Scientist: What surface does this nanobody cover on the ribosomal processing cysteine protease Prp?

The target sequence is MIEIYETSTSLAVNGHANAGVKGESVPCEAVTAMINMFVMGADHYQNIEYELESGHFYINTKQIVYVCDPILKALKLGLQSVAEAYPEYISYEKA

The starting nanobody is QVQLQESGGGLVQPGGSLRLSCAASGFKFSAFTMGWFRQAPGKEREFVAASTSSGSTTNYADSVKGRFTISTDNAKNTVYLQMNSLNSGDTAVYYCAATLSKKLYYSNPDYYDYWGQGTQVTVSS

Predicted structure:
Amino acid sequence: MIEIYETSTSLAVNGHANAGVKGESVPCEAVTAMINMFVMGADHYQNIEYELESGHFYINTKQIVYVCDPILKALKLGLQSVAEAYPEYISYEKA
Amino acid sequence: QVQLQESGGGLVQPGGSLRLSCAASGFKFSAFTMGWFRQAPGKEREFVAASTSSGSTTNYADSVKGRFTISTDNAKNTVYLQMNSLNSGDTAVYYCAATLSKKLYYSNPDYYDYWGQGTQVTVSS
């Protein structure tokens, strides 16, 4: 299960999706690709601090400068979209 | 509604022990790192200890290492701070807090989203 948490100051993505078939998982790959796109895109414009390791992503969103705000919004919308498409593997909670 | 409620504060003699508790509700306890901070009068809030909800990662301020132990009970959504060998420098209001950070930012109060009301610990003879 991938669990996505959004607070007023942060975004976190924890866990792994497992379809139980072969260790490959479209939901997990989609989430990983969106996180990598965000990190690479935001890093182009600012020095960005984050936690990224197997099964864990965390960023404090208050550090994001104005020019990167659309990139952050795209990440959030994309994560919400895959959570809606794969509700048995991905959850999105906004607190 | 998110709530963090500290308990267990009080007056204690130097060298004594006290156990603080913080009951959490309104968020998924397993997703958060729980932290303890303290603030003495006229001072900035300072980091004391933090633990992931599983207890797999724990961290302590240098001033409390070896004297304080943080622990968690996921069944009760509760974090504890066992404080031993207390001295006058430990007198403060102790706050429980929660963050989604697991590794790099656990000691920075600006990275914590949720805070308790605080419980007073007073060490005096």

Colleague: Mostly a face of beta strands. The binder's CDR1 lies near target E3 and Y5, while CDR3 reaches from T7 and A12 across Y58 to the acidic E51 and E53. Numbering is sequential along each chain. All structures and effects here are computed, not measured.

Scientist: The first step is binder S101N. Does it weaken the predicted interaction?

Colleague: Yes, severely. S101 hydrogen-bonds to target E51 and rests against Y58, but the asparagine variant cannot be placed reliably. Asparagine can also form hydrogen bonds, so its extra size may be the problem.

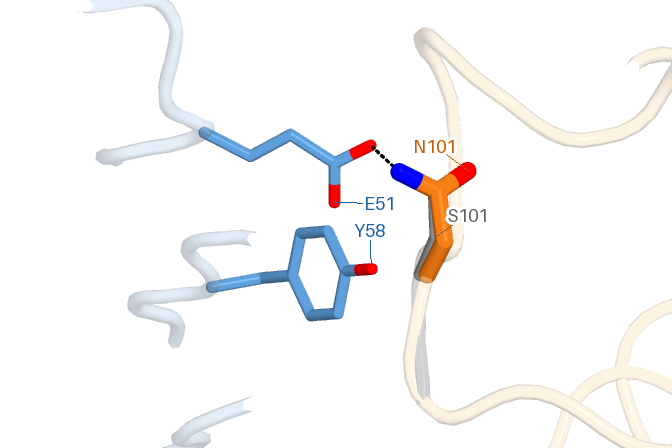
S101N near target E51 and Y58, with the old side chain gray, the new one orange and target residues blue. In every panel, a dashed line is a polar contact in that particular model; the text counts only contacts that most of the models share.

Scientist: What is the expected impact of L100E on binding strength?

Colleague: It falls sharply. Binder L100 nestles among target Y5, A12 and Y58, and with glutamate no dependable pose emerges. Burying a charge in that hydrophobic patch is probably costly.

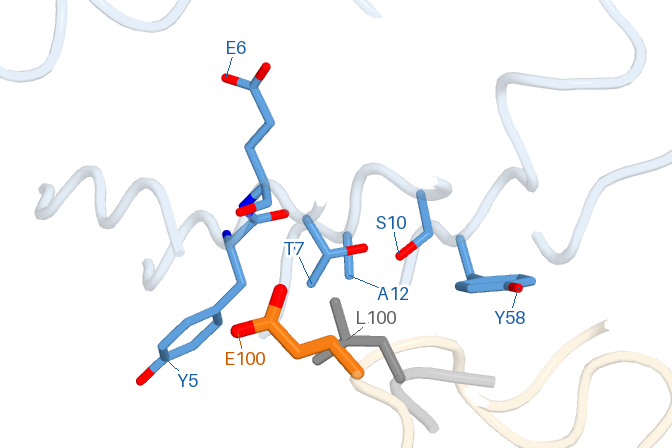
L100E laid onto the earlier pose, with target Y5, A12 and Y58.

Scientist: Is L104D predicted to bind more tightly than the starting design?

Colleague: Yes, more tightly, and it becomes the template for further mutations. Like leucine, the aspartate touches target E51 and hydrogen-bonds to it through the backbone, though it brings two negative charges close. Elsewhere, binder Y105 gains contact with target Y50 and binder Y111 a hydrogen bond to E49, while binder K28 loses its packing against E3. A small adjustment of the loop may outweigh the repulsion, but the local contacts don't explain the gain.

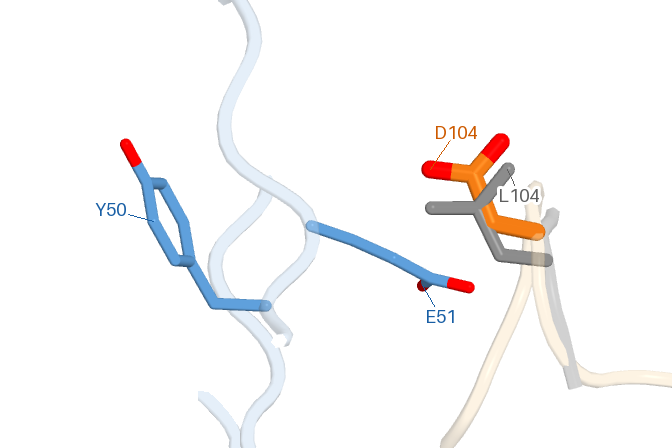
L104D beside target Y50 and E51.

Scientist: Does predicted binding survive S101K intact?

Colleague: No, it weakens drastically. Lysine might seem a natural partner for target E51, yet serine's hydrogen bond and Y58 contact give way to an uncertain pose. There is probably no room for so long a side chain.

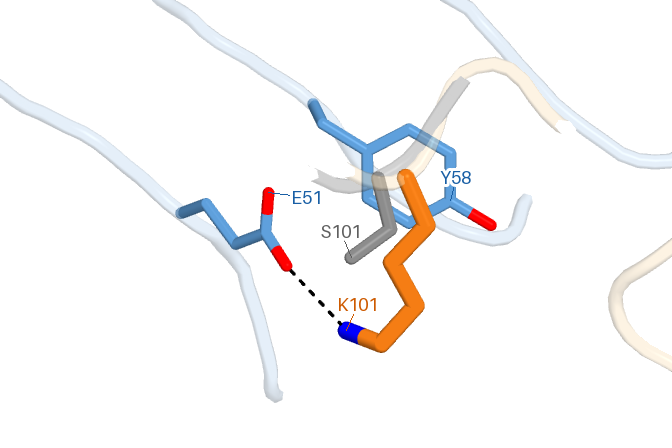
S101K near target E51 and Y58.

Scientist: Does S101L weaken the modelled interaction?

Colleague: Yes, greatly, again leaving no trustworthy pose. Leucine is bulkier than serine and has no hydroxyl to offer target E51. Polar, charged and hydrophobic replacements all fare badly, which points to size.

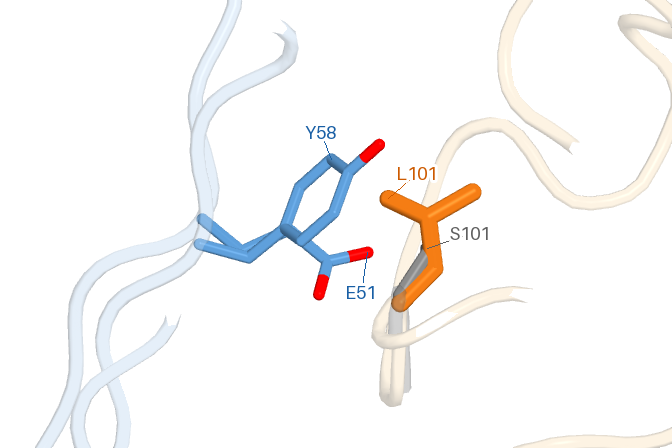
S101L near target E51 and Y58.

Scientist: How does L100E affect predicted strength now that the template carries D104?

Colleague: It drops steeply again, and the binder has no well-defined position. Losing leucine's hydrophobic contact with target Y5, A12 and Y58 seems just as costly in this background.

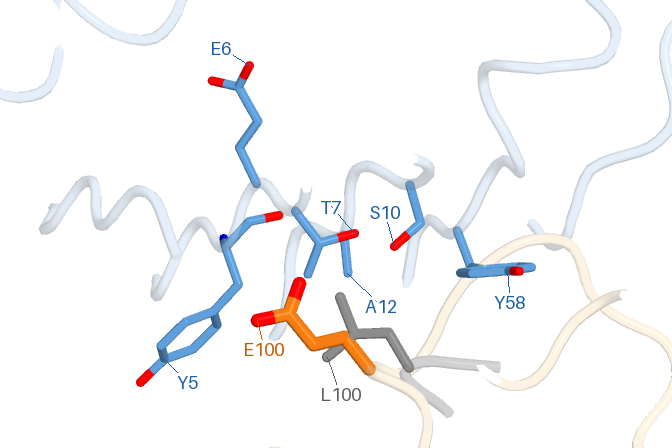
L100E overlaid on the template's pose, with target Y5, A12 and Y58.

Scientist: Should A31T, in CDR1, bind more tightly than the template?

Colleague: No, the prediction is for looser binding. Alanine and threonine both lie against target Y5, so the added bulk and hydroxyl bring no new partner. The branched side chain may fit less comfortably, though the contacts show no clear cause.

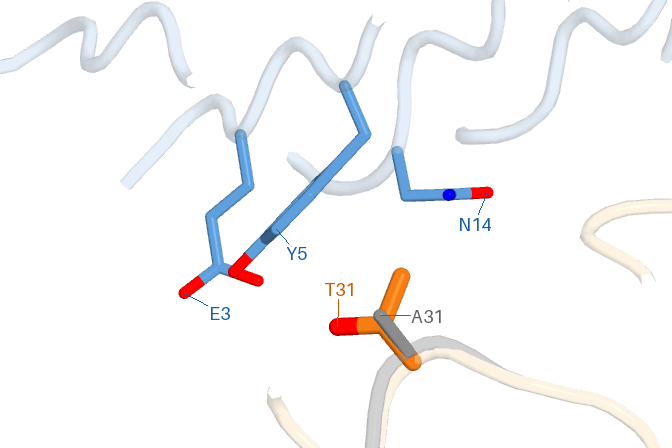
A31T near target E3, Y5 and N14.

Scientist: Is binding expected to come through S101G intact?

Colleague: No, it weakens, though less than with the larger replacements. Glycine loses the hydrogen bond to target E51 and only grazes E51 and Y58. Serine apparently suits this spot by being both small and able to bond.

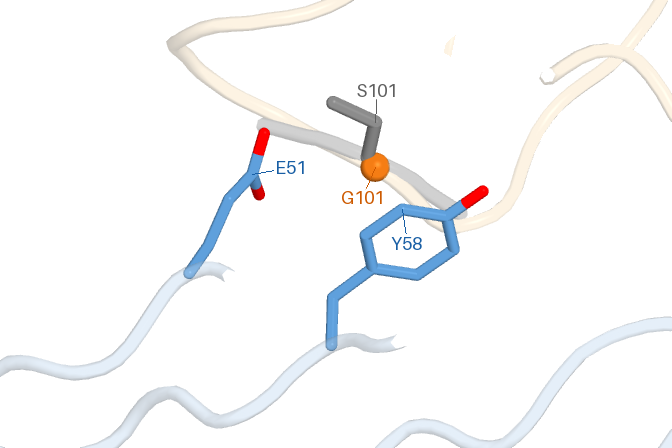
S101G near target E51 and Y58.

Scientist: Does Y114L loosen the predicted interaction?

Colleague: Yes, dramatically. Binder Y114 only brushes target T7 and A95, yet with leucine no reliable pose is found. Such light contacts don't account for that; perhaps the tyrosine supports the shape of CDR3.

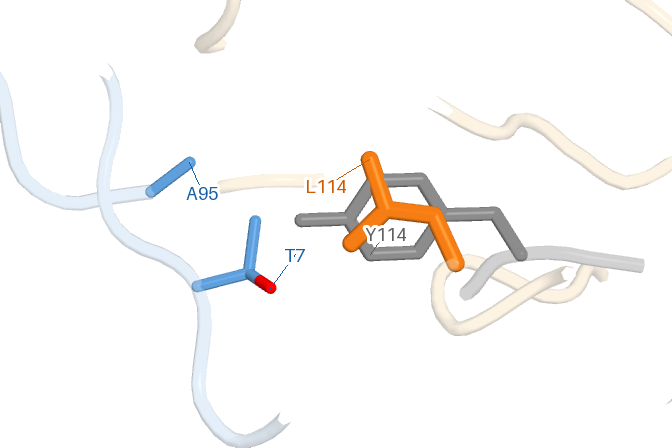
Y114L near target T7 and A95.

Scientist: What does L100Y do to computed binding strength?

Colleague: It lowers it substantially. Leucine's fit against target Y5, A12 and Y58 is replaced by no convincing arrangement. A rigid ring with a polar tip may be too much for that space.

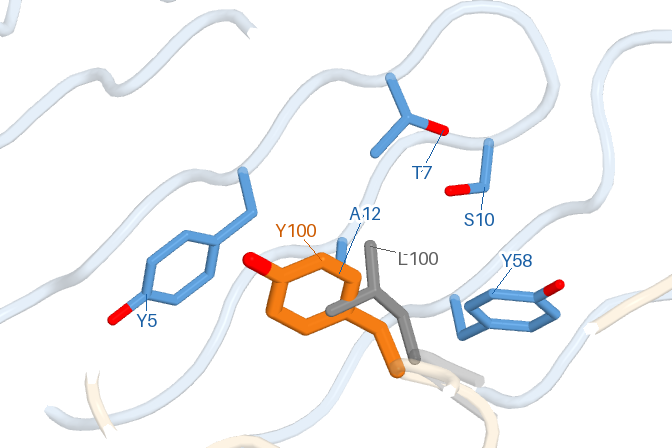
L100Y among target Y5, A12 and Y58.

Scientist: Does D113E give tighter predicted binding than the template?

Colleague: No, about equally tight, and the template keeps D113. The aspartate hydrogen-bonds to target T7, T9 and S10 and sits against T7, whereas the longer glutamate retains just the bond to S10. The full network therefore seems dispensable.

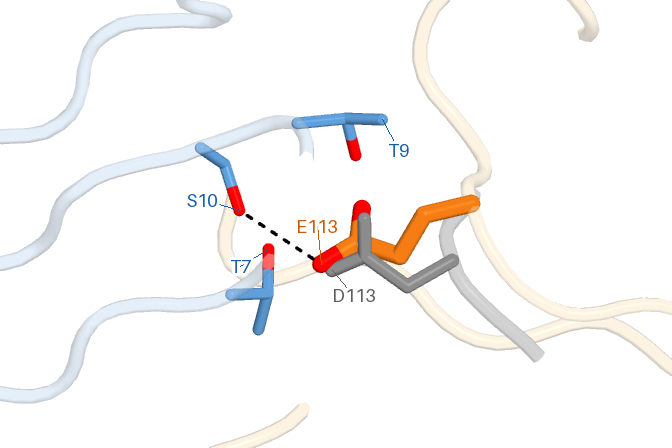
D113E beside target T7, T9 and S10.

Scientist: Does modelled binding hold up under Y111F?

Colleague: Yes, and it improves, so F111 joins D104 in the template. Removing the hydroxyl gives up the hydrogen bond to target E49, but the ring stays against Y58 and N60, and the backbone now hydrogen-bonds to Y58. The ring may settle better without its polar tether.

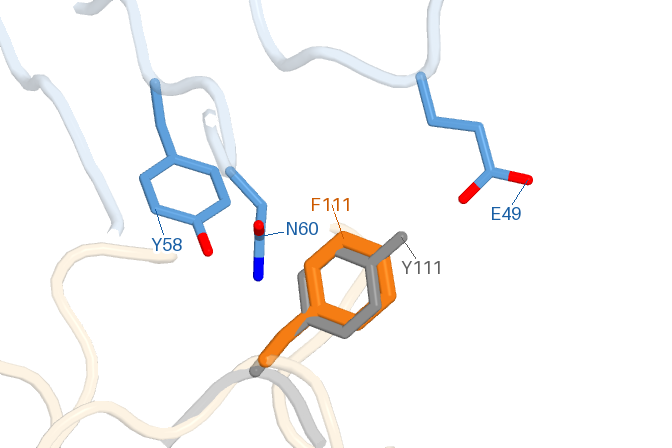
Y111F near target E49, Y58 and N60.

Scientist: Is L100M predicted to weaken the interaction?

Colleague: No, it tightens it, and the template takes M100 too. Methionine keeps leucine's contacts with target Y5, A12 and Y58 and adds S10 and L11, while binder F111 gains contact with E49. A flexible, unbranched hydrophobic chain plausibly fills a space that suits neither glutamate's charge nor tyrosine's ring.

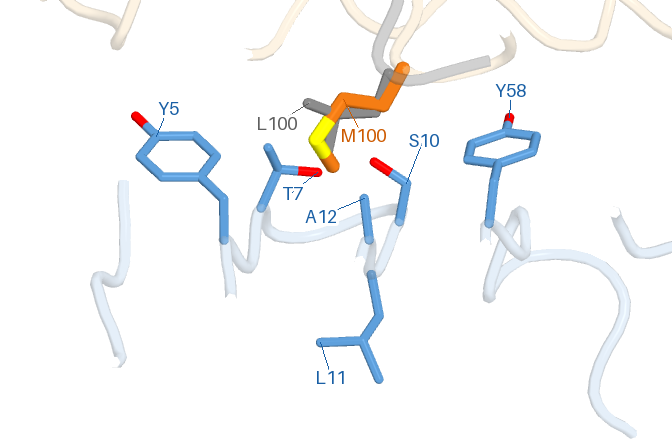
L100M among target Y5, S10, L11, A12 and Y58.

Scientist: What impact is K103F expected to have?

Colleague: Binding strength decreases. Binder K103 touches target E51 and hydrogen-bonds to it through the backbone. Phenylalanine keeps both interactions and also reaches E53 and H56, but that added contact probably cannot replace a positive charge beside these acids.

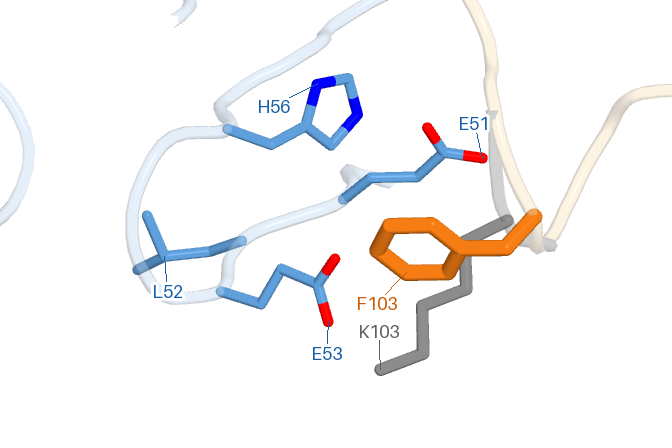
K103F near target E51, E53 and H56.

Scientist: Would K103E bind more tightly than the template?

Colleague: No, the prediction is far less tightly. The backbone bond and contact with target E51 remain, but the glutamate now presses against the similarly charged E53. Positive beats neutral here, and neutral beats negative, which suggests an electrostatic preference.

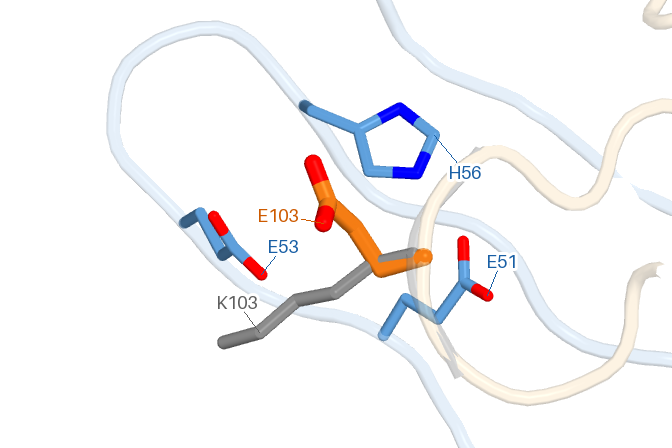
K103E near target E51, E53 and H56.

Scientist: Does predicted binding survive Y114L in the current template?

Colleague: No, it again deteriorates badly. Y114 now rests against target T7, and leucine leaves the pose unresolved. The mutations gathered in between don't make this tyrosine expendable.

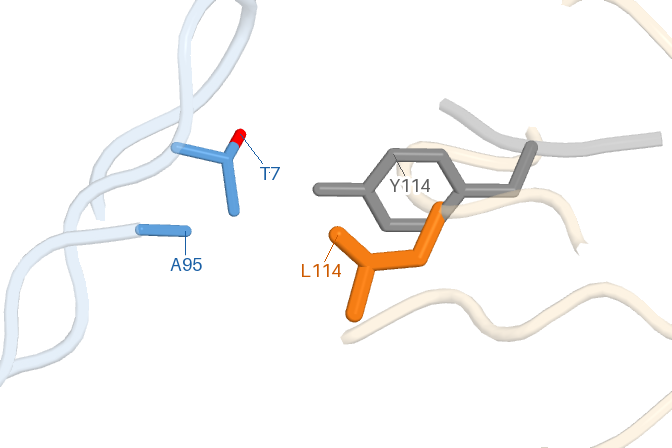
Y114L in the updated template, near target T7 and A95.

Scientist: Does Y114W weaken the computed interaction?

Colleague: Yes, heavily. Tyrosine's contact with target T7 gives way to another uncertain pose. Aromatic character alone seems insufficient, so tyrosine's particular shape or hydroxyl may matter.

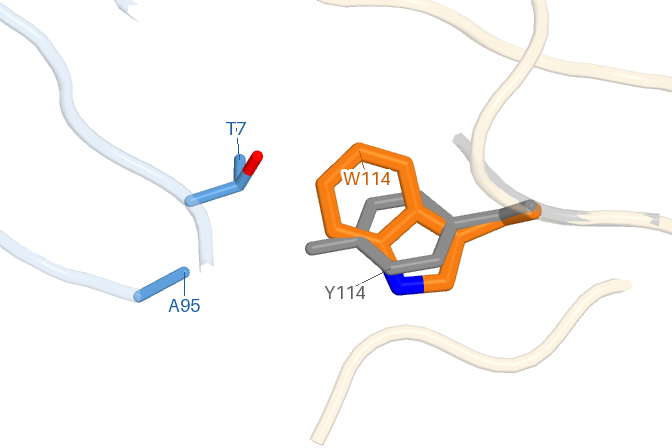
Y114W laid onto the template's pose, with target T7 and A95.

Scientist: How does F27V, in CDR1, change predicted strength?

Colleague: It reduces it sharply. Binder F27 only skims target Y5, yet the valine variant cannot be positioned with confidence. Phenylalanine here often braces CDR1 in nanobodies, so the damage may begin inside the binder.

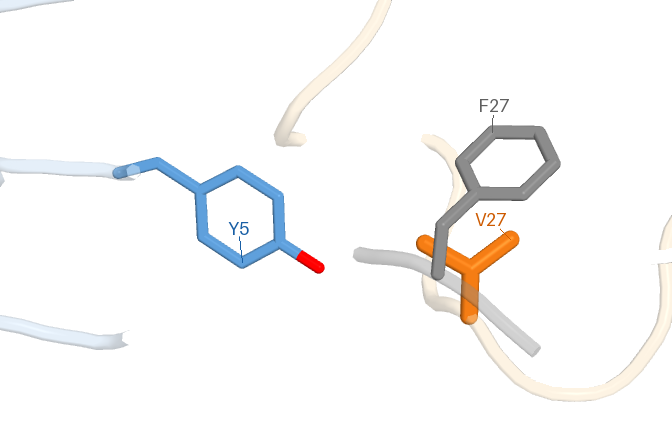
F27V overlaid on the template's pose, with target Y5.

Scientist: Is F27L expected to bind more tightly than the template?

Colleague: No, much less tightly. Leucine skims target Y5 as phenylalanine does, but neighboring binder K28 loses its backbone hydrogen bond to Y5. That fits the idea that the ring holds CDR1 in position.

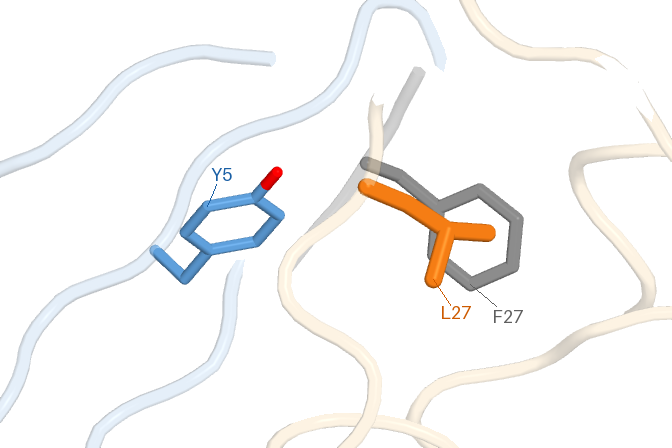
F27L near target Y5.

Scientist: Which design comes out best overall?

Colleague: The one with L100M+L104D+Y111F. It is predicted to bind far better than the start, although its modelled interface is only moderately certain.

Its sequence is QVQLQESGGGLVQPGGSLRLSCAASGFKFSAFTMGWFRQAPGKEREFVAASTSSGSTTNYADSVKGRFTISTDNAKNTVYLQMNSLNSGDTAVYYCAATMSKKDYYSNPDFYDYWGQGTQVTVSS

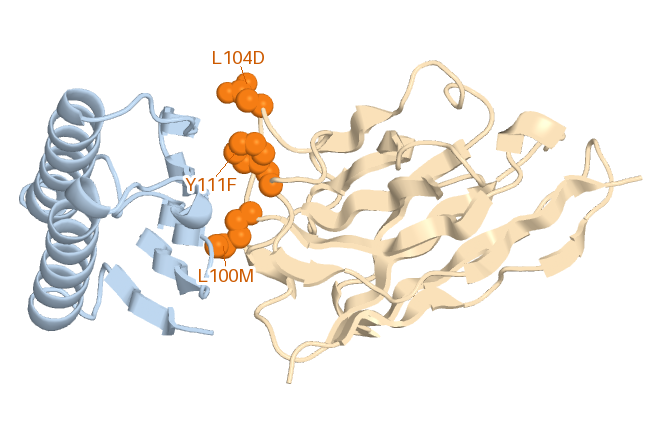
The final complex, with the target pale blue, the binder pale orange and the side chains that differ from the start as orange spheres.

Scientist: What does this target want from a binder?

Colleague: The predictions favor an interface carried mainly by CDR3. Position 100 wants a flexible hydrophobic side chain, best methionine, against target Y5, A12 and Y58, and 111 prefers phenylalanine against Y58 and N60. Target E51 takes hydrogen bonds from the small serine at 101 and the backbone of 102 to 104, with binder Y105 alongside. Lysine is favored at 103 and aspartate over leucine at 104, while either acid serves at 113. In CDR1, K28 forms salt bridges with target E3 and E93, and alanine does better than threonine at 31.

The predictions argue against glutamate or tyrosine at 100, anything larger or smaller than serine at 101, and losing the positive charge at 103, especially to an acid. They also favor leaving binder F27 and Y114 alone, however little those residues touch the target.